The target is an RpiB/LacA/LacB family sugar-phosphate isomerase from Spiroplasma.

Target sequence: MNKKVIAIANDHSASEFRKPIIEYLEQAGYEVLDLGTKDSKPVDYPDFGVKIAKAIVAQKAELGIAICGTGIGISIAANRFHGVRCALVYEEETTRLARQHNNANVIALGARIISSYKAVELVKIFLDTPISSETRHQNRIKKLD

Starting antibody Fv, numbered sequentially along each chain: VH: QVQLVQSGAEVKKPGSSVKVSCKASGGTRKVLSYSWVRQAPGQGLEWMGWISRSIDKTNYAQKFQGRVIITADESSNTAYMELNSLKSEDTAVYYCAKLWMKYTEEDLPVLSMFIEIWGQGTMVTVSS VL: DIVLTQTPLSLPVSLGDQASISCRSSQSLLNSDGDNYLHWYLQKPGQSPKLLIYKASNRYSGVPDRFSGSGSGTDFTLKISRVEAEDLGVYFCSQTLNSSGITFGAGTKLELK

Predicted starting complex, target first:
Amino acid sequence: MNKKVIAIANDHSASEFRKPIIEYLEQAGYEVLDLGTKDSKPVDYPDFGVKIAKAIVAQKAELGIAICGTGIGISIAANRFHGVRCALVYEEETTRLARQHNNANVIALGARIISSYKAVELVKIFLDTPISSETRHQNRIKKLD
Amino acid sequence: QVQLVQSGAEVKKPGSSVKVSCKASGGTRKVLSYSWVRQAPGQGLEWMGWISRSIDKTNYAQKFQGRVIITADESSNTAYMELNSLKSEDTAVYYCAKLWMKYTEEDLPVLSMFIEIWGQGTMVTVSS
Amino acid sequence: DIVLTQTPLSLPVSLGDQASISCRSSQSLLNSDGDNYLHWYLQKPGQSPKLLIYKASNRYSGVPDRFSGSGSGTDFTLKISRVEAEDLGVYFCSQTLNSSGITFGAGTKLELK
């Protein structure tokens, strides 16, 4: 069981966008489960949302990063799976709260919406933010499942 | 920052075995993957094998297949390399190293790796 | 086996010089993911190797920007823009494209004239 492994999944729109994220994960010492496409040939983003969701449910990775053009479609696809809490994020505060209060186990990023530099900042926040231990947050998280 | 601390120097007779330990400390995460590399006096680097707890695989260089056993204990954050049937040619500094990995879910084949952080080395001398 | 050939084997320099070290591979190190799995290490006298550059051109954390790596396929270069005394030692290239047969170059000794 590889609890320290970070999954990344993306469609073709993020084949360049993902590179600084992978570099951050390398420099920070995270092992990576790579579920994304590496070239720009068109592929179906719902397939990658399904892949990352299954990896989270099967506990092959503890946390995940899902990327498509806007992040919206891959987030919708991943959230079809019980136990997956995928947060579509664009900003530092919502990223921190998604992890801290909502126990998001996947974040979704929009490669056409934010810069790859911003994406790395959001990934760092997501991975570094501890889950709140407060009972009211824990009870609400159970309802999301 | 992760540090790898290896067991002390050893002097061995031909035909015996040696087991070198490598404890990872100083990081917030357990080390999942280790590689072992040796360096004979005045010579270059020779890869021996790696173990990954991420994919539950161990892989040995062909030269050492059948003589080397590499293990890792996640609970103690420690890796071990045992080399059997020692010869004078096995006199070397033995390094453990943290191995970074990227892999895919399909049979979990390794897509890429690199040796990231090295231990201080353990001198093993084999003499009659 | 993937053979890595380093040139030169010995590189005498003066402090402040630019230095360039070559590593040639017997086969392409370019993976299907678009990365070259060639890495550079420095081993100072009496020390263990330290990672400088991974995947041909990425400086590892804490490595000064005077170090740069370039190349693709079979030909790779490590450059030091201004050699300092702390840069002296043996430089090794290494490939990890073959995860069952990791190999190293013979080394290049960077030393004072």
């Amino acid at each position: 069981m590889n609890k320290k492994v970070i999954a990344i999944a993306n469609d073709h729109s993020a084949s360049e966008f993902r590179k600084p994220i992978i570099e951050y994960l390398e420099q920070a010492g995270y092992e990576v489960l790579d579920l994304g496409t590496k070239d720009s040939k068109p592929v179906d983003y719902p397939d990658f949302g399904v892949k990352i969701a299954k990896a989270i449910v099967a506990q092959k990775a503890e946390l995940g990063i899902a990327i498509c053009g806007t992040g919206i479609g891959i987030s919708i696809a991943a959230n079809r799976f019980h136990g997956v809490r995928c947060a579509l994020v664009y900003e530092e505060e919502t990223t921190r709260l998604a992890r801290q209060h909502n126990n998001a186990n996947v974040i979704a990023l929009g490669a056409r919406i934010i810069s790859s530099y911003k994406a790395v900042e959001l990934v760092k926040i997501f991975l570094d933010t501890p889950i709140s231990s407060e009972t009211r947050h824990q009870n609400r998280i159970k309802k999301l499942d | 920052q992760v540090q790898l601390v290896q067991s002390g120097a050893e002097v061995k007779k031909p035909g015996s075995s040696v087991k070198v330990s490598c404890k990872a400390s100083g990081g917030t995460r357990k080390v999942l993957s280790y590689s072992w590399v040796r360096q004979a006096p005045g010579q270059g680097l020779e890869w021996m094998g790696w173990i990954s707890r991420s994919i539950d695989k161990t892989n040995y260089a062909q030269k050492f297949q059948g003589r080397v056993i590499i293990t890792a204990d996640e609970s103690s954050n420690t890796a071990y390399m045992e080399l059997n049937s020692l010869k004078s040619e096995d006199t070397a500094v033995y390094y453990c190293a943290k191995l970074w990995m990227k892999y895919t879910e399909e049979d979990l084949p390794v897509l890429s790796m690199f040796i990231e952080i090295w231990g201080q080395g353990t001198m093993v001398t084999v003499s009659s | 086996d993937i053979v890595l050939t380093q040139t030169p084997l010995s590189l005498p320099v003066s402090l402040g010089d630019q230095a360039s070290i070559s590593c040639r591979s017997s086969q392409s190190l370019l993976n299907s993911d678009g990365d070259n799995y060639l890495h550079w290490y420095l081993q100072k006298p009496g020390q263990s190797p330290k990672l400088l550059i991974y995947k041909a051109s990425n400086r590892y954390s804490g490595v000064p920007d005077r170090f740069s790596g370039s190349g693709s396929g079979t030909d790779f270069t490590l450059k030091i823009s201004r050699v300092e005394a702390e840069d002296l030692g043996v430089y090794f290239c290494s490939q990890t494209l073959n995860s069952s047969g990791i190999t190293f170059g013979a080394g290049t000794k960077l030393e004072l004239k």

All structures and changes in binding described here are computational predictions, not experimental observations.

## Mutant 1

The first mutant is heavy-chain R29G+W100R+K102R. R29, in CDR-H1, contacts target Y30 and hydrogen-bonds to the A28 backbone. In CDR-H3, W100 rests on target E26 and G29 and bonds to the Y30 backbone, while K102 lies against target V32 and forms a salt bridge with D34.

The combination is predicted to weaken binding, so the starting design remains the running best. No reliable pose emerges. Losing the R29 and W100 contacts may matter, but the substitutions cannot be judged separately.

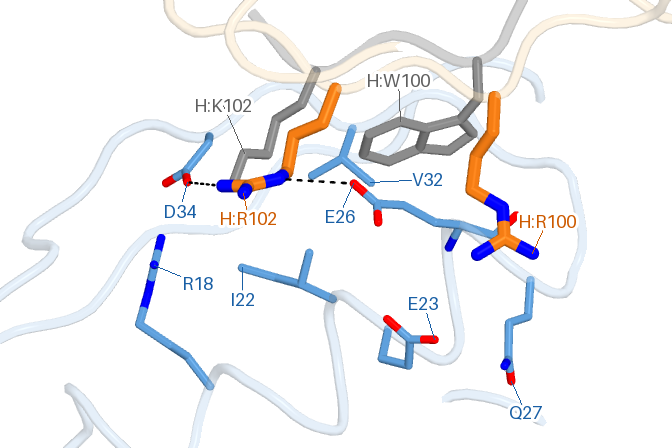
Heavy-chain K102R and W100R near target E26, V32 and D34, with old side chains gray, new ones orange and target residues blue. Each close-up shows one of several predicted models, with close polar atoms joined by dashes; a bond that most other predictions lack is treated as absent in the text.

## Mutant 2

Heavy-chain K30N+M101F+K102S alters K30, which grazes target K4; M101, which pairs backbone to backbone with target V32; and K102, the partner of target D34.

Predicted affinity decreases, and the mutant is dropped. Its placement is uncertain, but serine cannot replace the K102 salt bridge, which is one plausible cost.

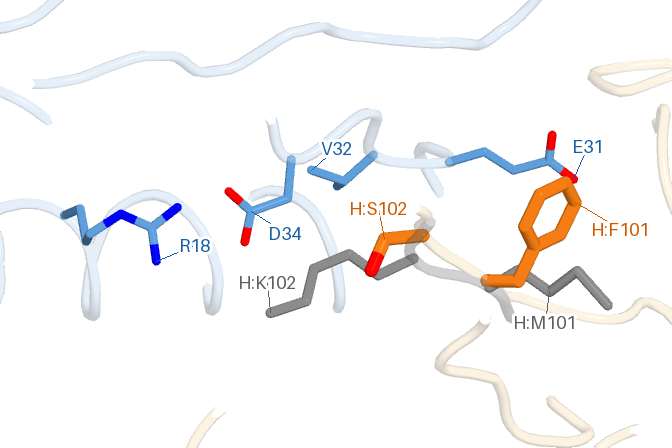
Heavy-chain K102S and M101F beside target R18, E31, V32 and D34.

## Mutant 3

Heavy-chain Y103R changes a CDR-H3 residue whose backbone hydrogen-bonds to the backbone of V32 and D34, on a target strand.

This substitution is expected to reduce affinity and is not kept. The model finds no convincing pose. Arginine could make the same backbone bonds, so the tyrosine side chain probably contributes something of its own.

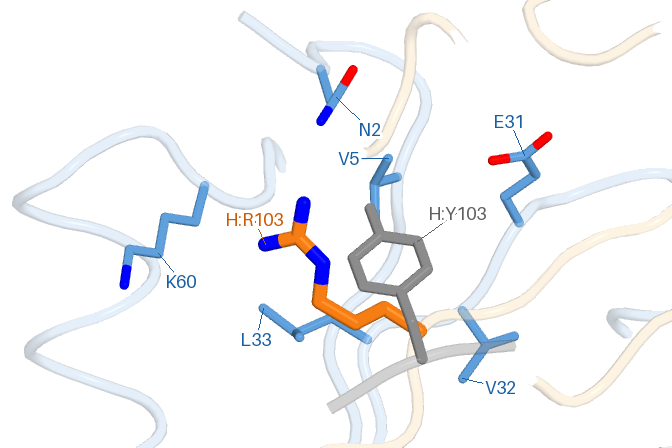
Heavy-chain Y103R overlaid on the earlier design's pose, near target V5, V32 and L33.

## Mutant 4

Heavy-chain L32I replaces a CDR-H1 leucine that sits against target K4 and E31.

The change is predicted to weaken binding, so leucine stays. With no dependable pose, the cause is unclear. The two residues are similarly hydrophobic, which suggests that branching nearer the backbone fits poorly here.

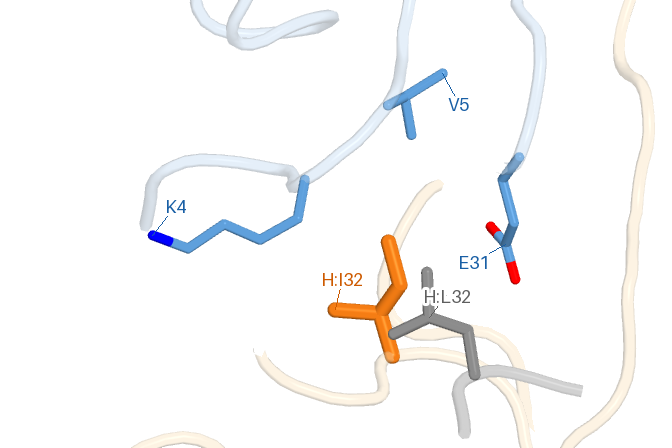
Heavy-chain L32I with target K4, V5 and E31.

## Mutant 5

Heavy-chain S33T+S54I is combined with light-chain R59T. Both serines, in CDR-H1 and CDR-H2 respectively, hydrogen-bond to target E31. R59, in CDR-L2, only brushes target Q27.

Predicted affinity decreases, and all three are discarded. The complex cannot be modelled with confidence. Isoleucine has no hydroxyl to offer target E31, and threonine's extra methyl might crowd it.

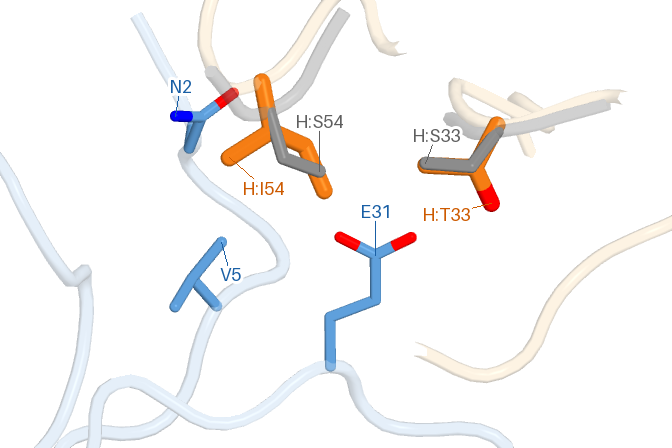
Heavy-chain S54I and S33T overlaid on the earlier design's pose, near target N2, V5 and E31.

## Mutant 6

Heavy-chain Y103L+F114Y accompanies light-chain S61L. Y103 pairs with the target strand, F114 in CDR-H3 leans on target E26, and S61 has no stable target contact.

This set is expected to reduce affinity, leaving the running best unchanged. The pose is unresolved. Losing Y103 may again contribute, though the other substitutions could too.

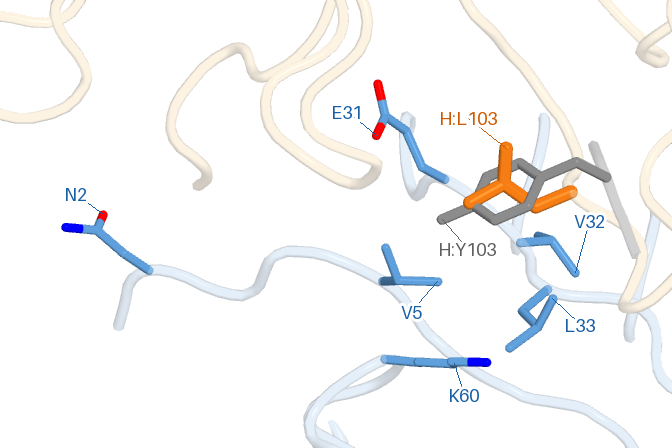
Heavy-chain Y103L near target V5, E31, V32 and L33.

## Mutant 7

Light-chain N58K replaces a CDR-L2 asparagine that makes only glancing contact with E23 on a target helix.

Predicted affinity increases sharply, and this mutant becomes the running best. K58 lies along target E23 and forms a salt bridge with E26, one helical turn away. A long, positive side chain likely reaches and complements this acidic patch as asparagine cannot. The gain comes despite heavy-chain R29 losing its bond to target A28.

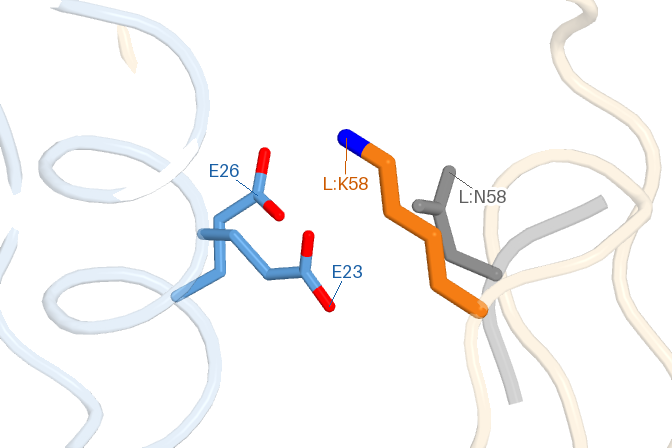
Light-chain N58K facing target E23 and E26.

## Mutant 8

Next is heavy-chain T28D+W100T+K102R. T28, in CDR-H1, has no lasting target contact. W100 now covers target E26, G29 and V32 and bonds to the Y30 backbone. K102 contacts target V32 and D34, with the like-charged R18 nearby.

Together they are predicted to strengthen binding, and all three join the running best. D28 skims the target's N-terminus, and T100 touches only target E26. R102, still near target R18, keeps the V32 and D34 contacts while adding I22 and a salt bridge with E26.

Elsewhere, heavy-chain R29 regains its bond to target A28, heavy-chain S112 bonds to target E26, and light-chain K58 forms a salt bridge with target E23. Light-chain Y54 loses its contacts with target E26 and Q27. The smaller residue at 100 may make room for arginine, which could explain the contrast with K102R in mutant 1, but no substitution is isolated.

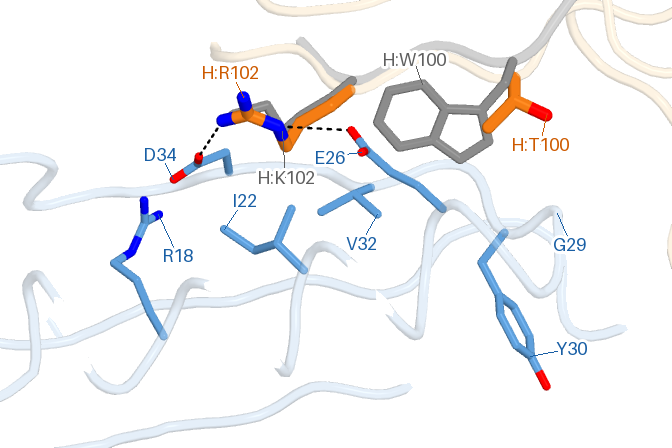
Heavy-chain K102R and W100T among target I22, E26, G29, V32 and D34.

## Mutant 9

Heavy-chain D28L+R102Y is paired with light-chain R59D. D28 lightly touches the target's N-terminus, R102 bridges target E26 and D34, and R59 grazes target Q27.

The mutant is expected to reduce affinity greatly and is set aside. Y102 still contacts target I22 and V32 but offers D34 a hydrogen bond in place of a salt bridge. L28 just reaches target D128, and the D59 backbone bonds to target Q27. Heavy-chain R29, T100 and L111 also lose contacts. Losing the positive charge at 102 is a likely contributor.

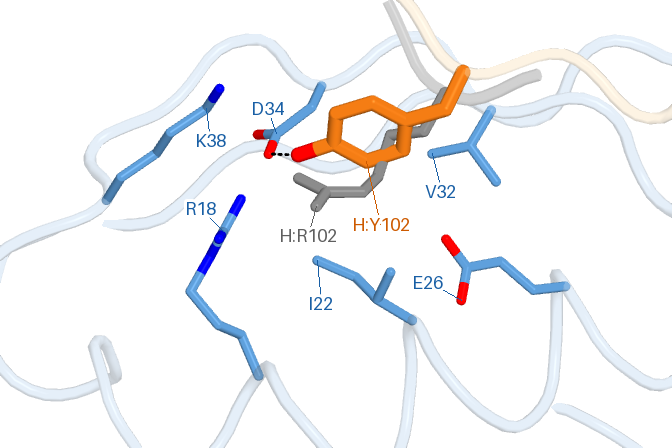
Heavy-chain R102Y near target I22, E26, V32 and D34.

## Mutant 10

This mutant joins heavy-chain R29K to light-chain K55E+Y60E. R29 contacts target K3 and Y30 and bonds to the A28 backbone. In CDR-L2, K55 forms a salt bridge with target E26, and Y60 brushes target Q27.

Predicted affinity decreases steeply, so none is retained. K29 rests on target K4 and Y30 without the backbone bond, and E60 makes no stable contact. E55 puts a negative charge beside target E26, while heavy-chain S112 loses its bond to E26 and light-chain K58 its salt bridge with E23. Repulsion at the acidic helix probably accounts for part of the loss.

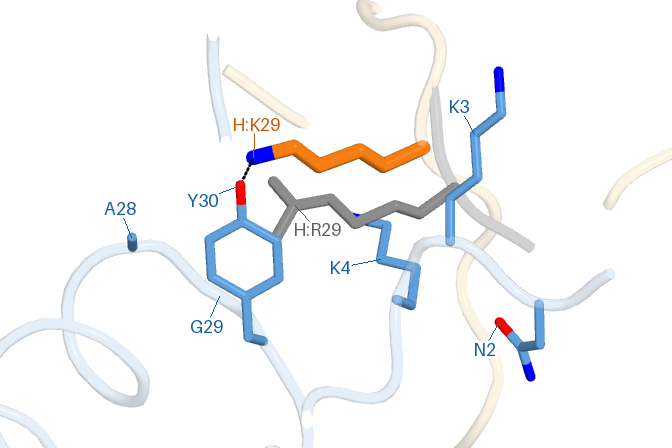
Heavy-chain R29K beside target K3, K4, A28 and Y30.

## Mutant 11

Heavy-chain T104N+S112V comes with light-chain K58R. In CDR-H3, T104 skims target L33 and D34, and S112 hydrogen-bonds to target E26. K58 forms a salt bridge with target E23.

The three are predicted to weaken binding considerably and are dropped. N104 remains peripheral, V112 cannot make the serine's bond, and R58 only grazes target E23 and E26. Positive charge alone may be insufficient at 58, although the lost S112 bond could also explain the result.

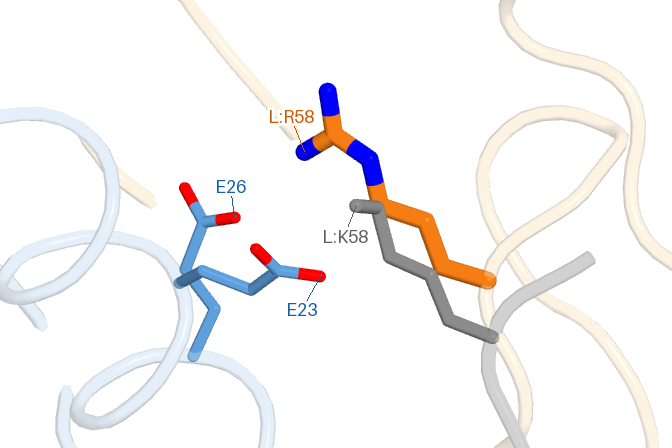
Light-chain K58R opposite target E23 and E26.

## Mutant 12

Heavy-chain T100G removes the side chain that rests on target E26.

A large decrease in affinity is predicted, and threonine stays. No trustworthy pose is found. Glycine presumably gives up the contact and loosens CDR-H3 just before the segment that pairs with the target strand.

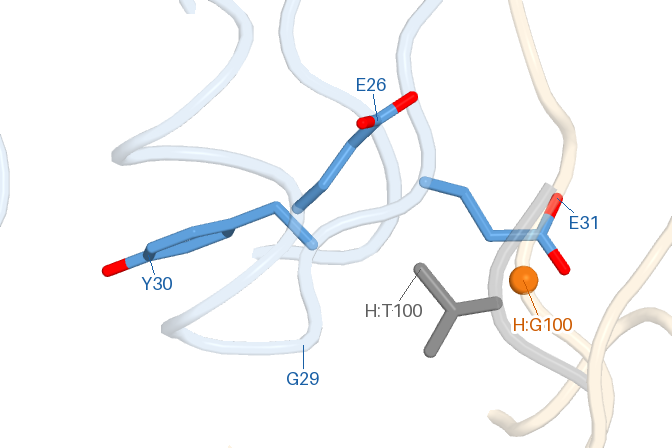
Heavy-chain T100G overlaid on the earlier design's pose, near target E26, G29, Y30 and E31.

## Mutant 13

Heavy-chain R29Y+S54L+T100V alters the R29 contacts with target K3, A28 and Y30, the S54 bond to target E31, and the T100 contact with target E26.

The combination is expected to reduce affinity and is not carried forward. Y29 lies against target K3 and K4, L54 against V5 and K60, and V100 against E26 and G29. Heavy-chain Y103 leaves its packing on target V5, V32 and L33 to engage E31. The new contacts apparently do not repay this shift and the hydrogen bonds lost at 29 and 54.

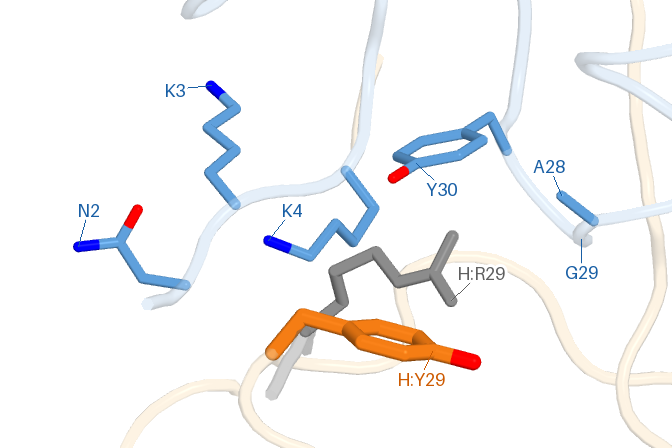
Heavy-chain R29Y near target K3, K4, A28 and Y30.

## Mutant 14

Heavy-chain K30S+E116A is combined with light-chain L97Y. K30 presses against the like-charged target K4, E116 in CDR-H3 just reaches target G29, and L97 in CDR-L3 has no stable target contact.

These substitutions are expected to enhance affinity, and the mutant becomes the running best. S30 still touches target K4, whereas A116 and Y97 make no lasting target contact. Heavy-chain L111 gains contact with target K38, and the backbones of light-chain R59 and S61 bond to target Q27. Relief of lysine–lysine repulsion is plausible but unproven, since K30N in mutant 2 also removed that charge, within an unfavorable combination.

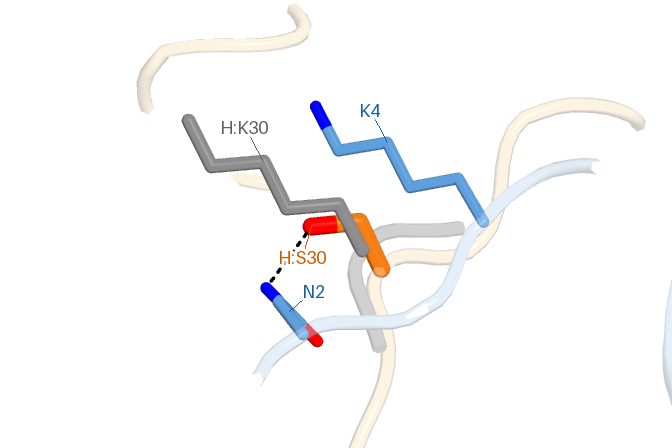
Heavy-chain K30S beside target N2 and K4.

## Mutant 15

Heavy-chain R102S replaces the arginine that spans target I22 and V32 and forms a salt bridge with D34, close to R18.

The substitution is predicted to weaken binding severely, so arginine is kept. The model cannot settle on a pose. Serine lacks both reach and charge, and their value evidently outweighs any repulsion from target R18.

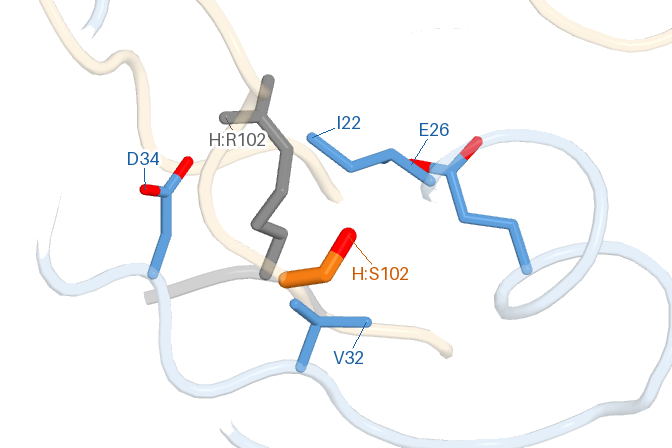
Heavy-chain R102S overlaid on the earlier design's pose, near target I22, E26, V32 and D34.

## Mutant 16

Heavy-chain D28Q+Y103V is joined by light-chain Y60N. D28 now pairs backbone to backbone with target K3. Y103 covers target V5, V32 and L33 in addition to its backbone bonds, and Y60 brushes target E26 and Q27.

Predicted affinity decreases, and the running best stands. V103 keeps the backbone bonds but packs only against target L33. Q28 and N60 have no stable contacts, and light-chain R59 and S61 lose their bonds to target Q27. Reduced hydrophobic coverage at 103 likely shares responsibility with these losses.

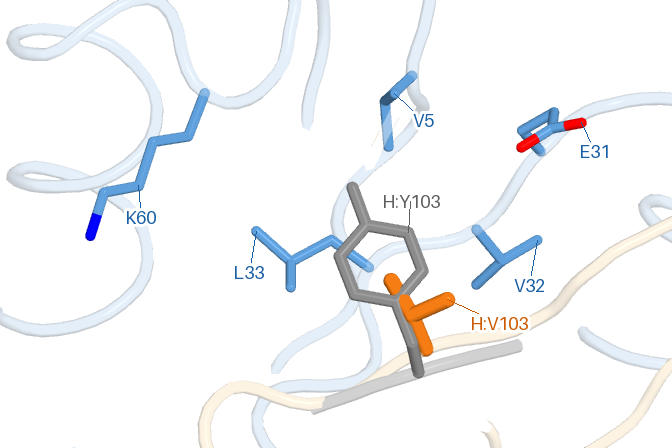
Heavy-chain Y103V near target V5, V32 and L33.

## Final design

The best design overall is mutant 14, carrying heavy-chain T28D+K30S+W100T+K102R+E116A and light-chain N58K+L97Y. Its interface is modelled with confidence, and its predicted affinity is much higher than that of the starting design.

Final sequence: VH: QVQLVQSGAEVKKPGSSVKVSCKASGGDRSVLSYSWVRQAPGQGLEWMGWISRSIDKTNYAQKFQGRVIITADESSNTAYMELNSLKSEDTAVYYCAKLTMRYTEEDLPVLSMFIAIWGQGTMVTVSS VL: DIVLTQTPLSLPVSLGDQASISCRSSQSLLNSDGDNYLHWYLQKPGQSPKLLIYKASKRYSGVPDRFSGSGSGTDFTLKISRVEAEDLGVYFCSQTYNSSGITFGAGTKLELK

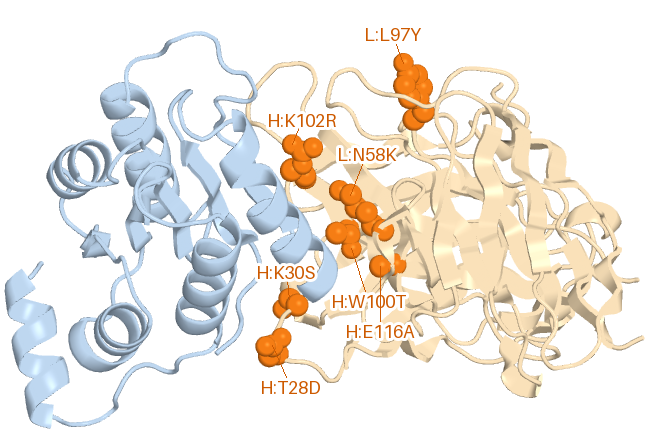
The final complex, with the target pale blue, the binder pale orange and side chains that differ from the start as orange spheres.

## What the target wants

Along the target strand from E31 to D34, the predictions favor backbone pairing with heavy-chain 101 and 103, supported by specific side chains. These are a long, positive residue at 102 to reach target I22, V32 and D34, and tyrosine at 103 to cover target V5, V32 and L33. Threonine serves at heavy-chain 100, against target E26.

At the acidic helix bearing target E23 and E26, they favor lysine at light-chain 58, the one gain traced to a single substitution, although its salt bridges vary between models. Evidence from combined substitutions also supports lysine at light-chain 55, serines at heavy-chain 33 and 54 for target E31, arginine at heavy-chain 29 for target A28 and Y30, and serine at heavy-chain 30 beside target K4.

The clearest changes to avoid, each unfavorable alone in the predictions, are heavy-chain T100G, R102S, Y103R and L32I. Negative charge beside target E26 also appears costly. Conservative swaps deserve caution, since even leucine to isoleucine lowers predicted affinity.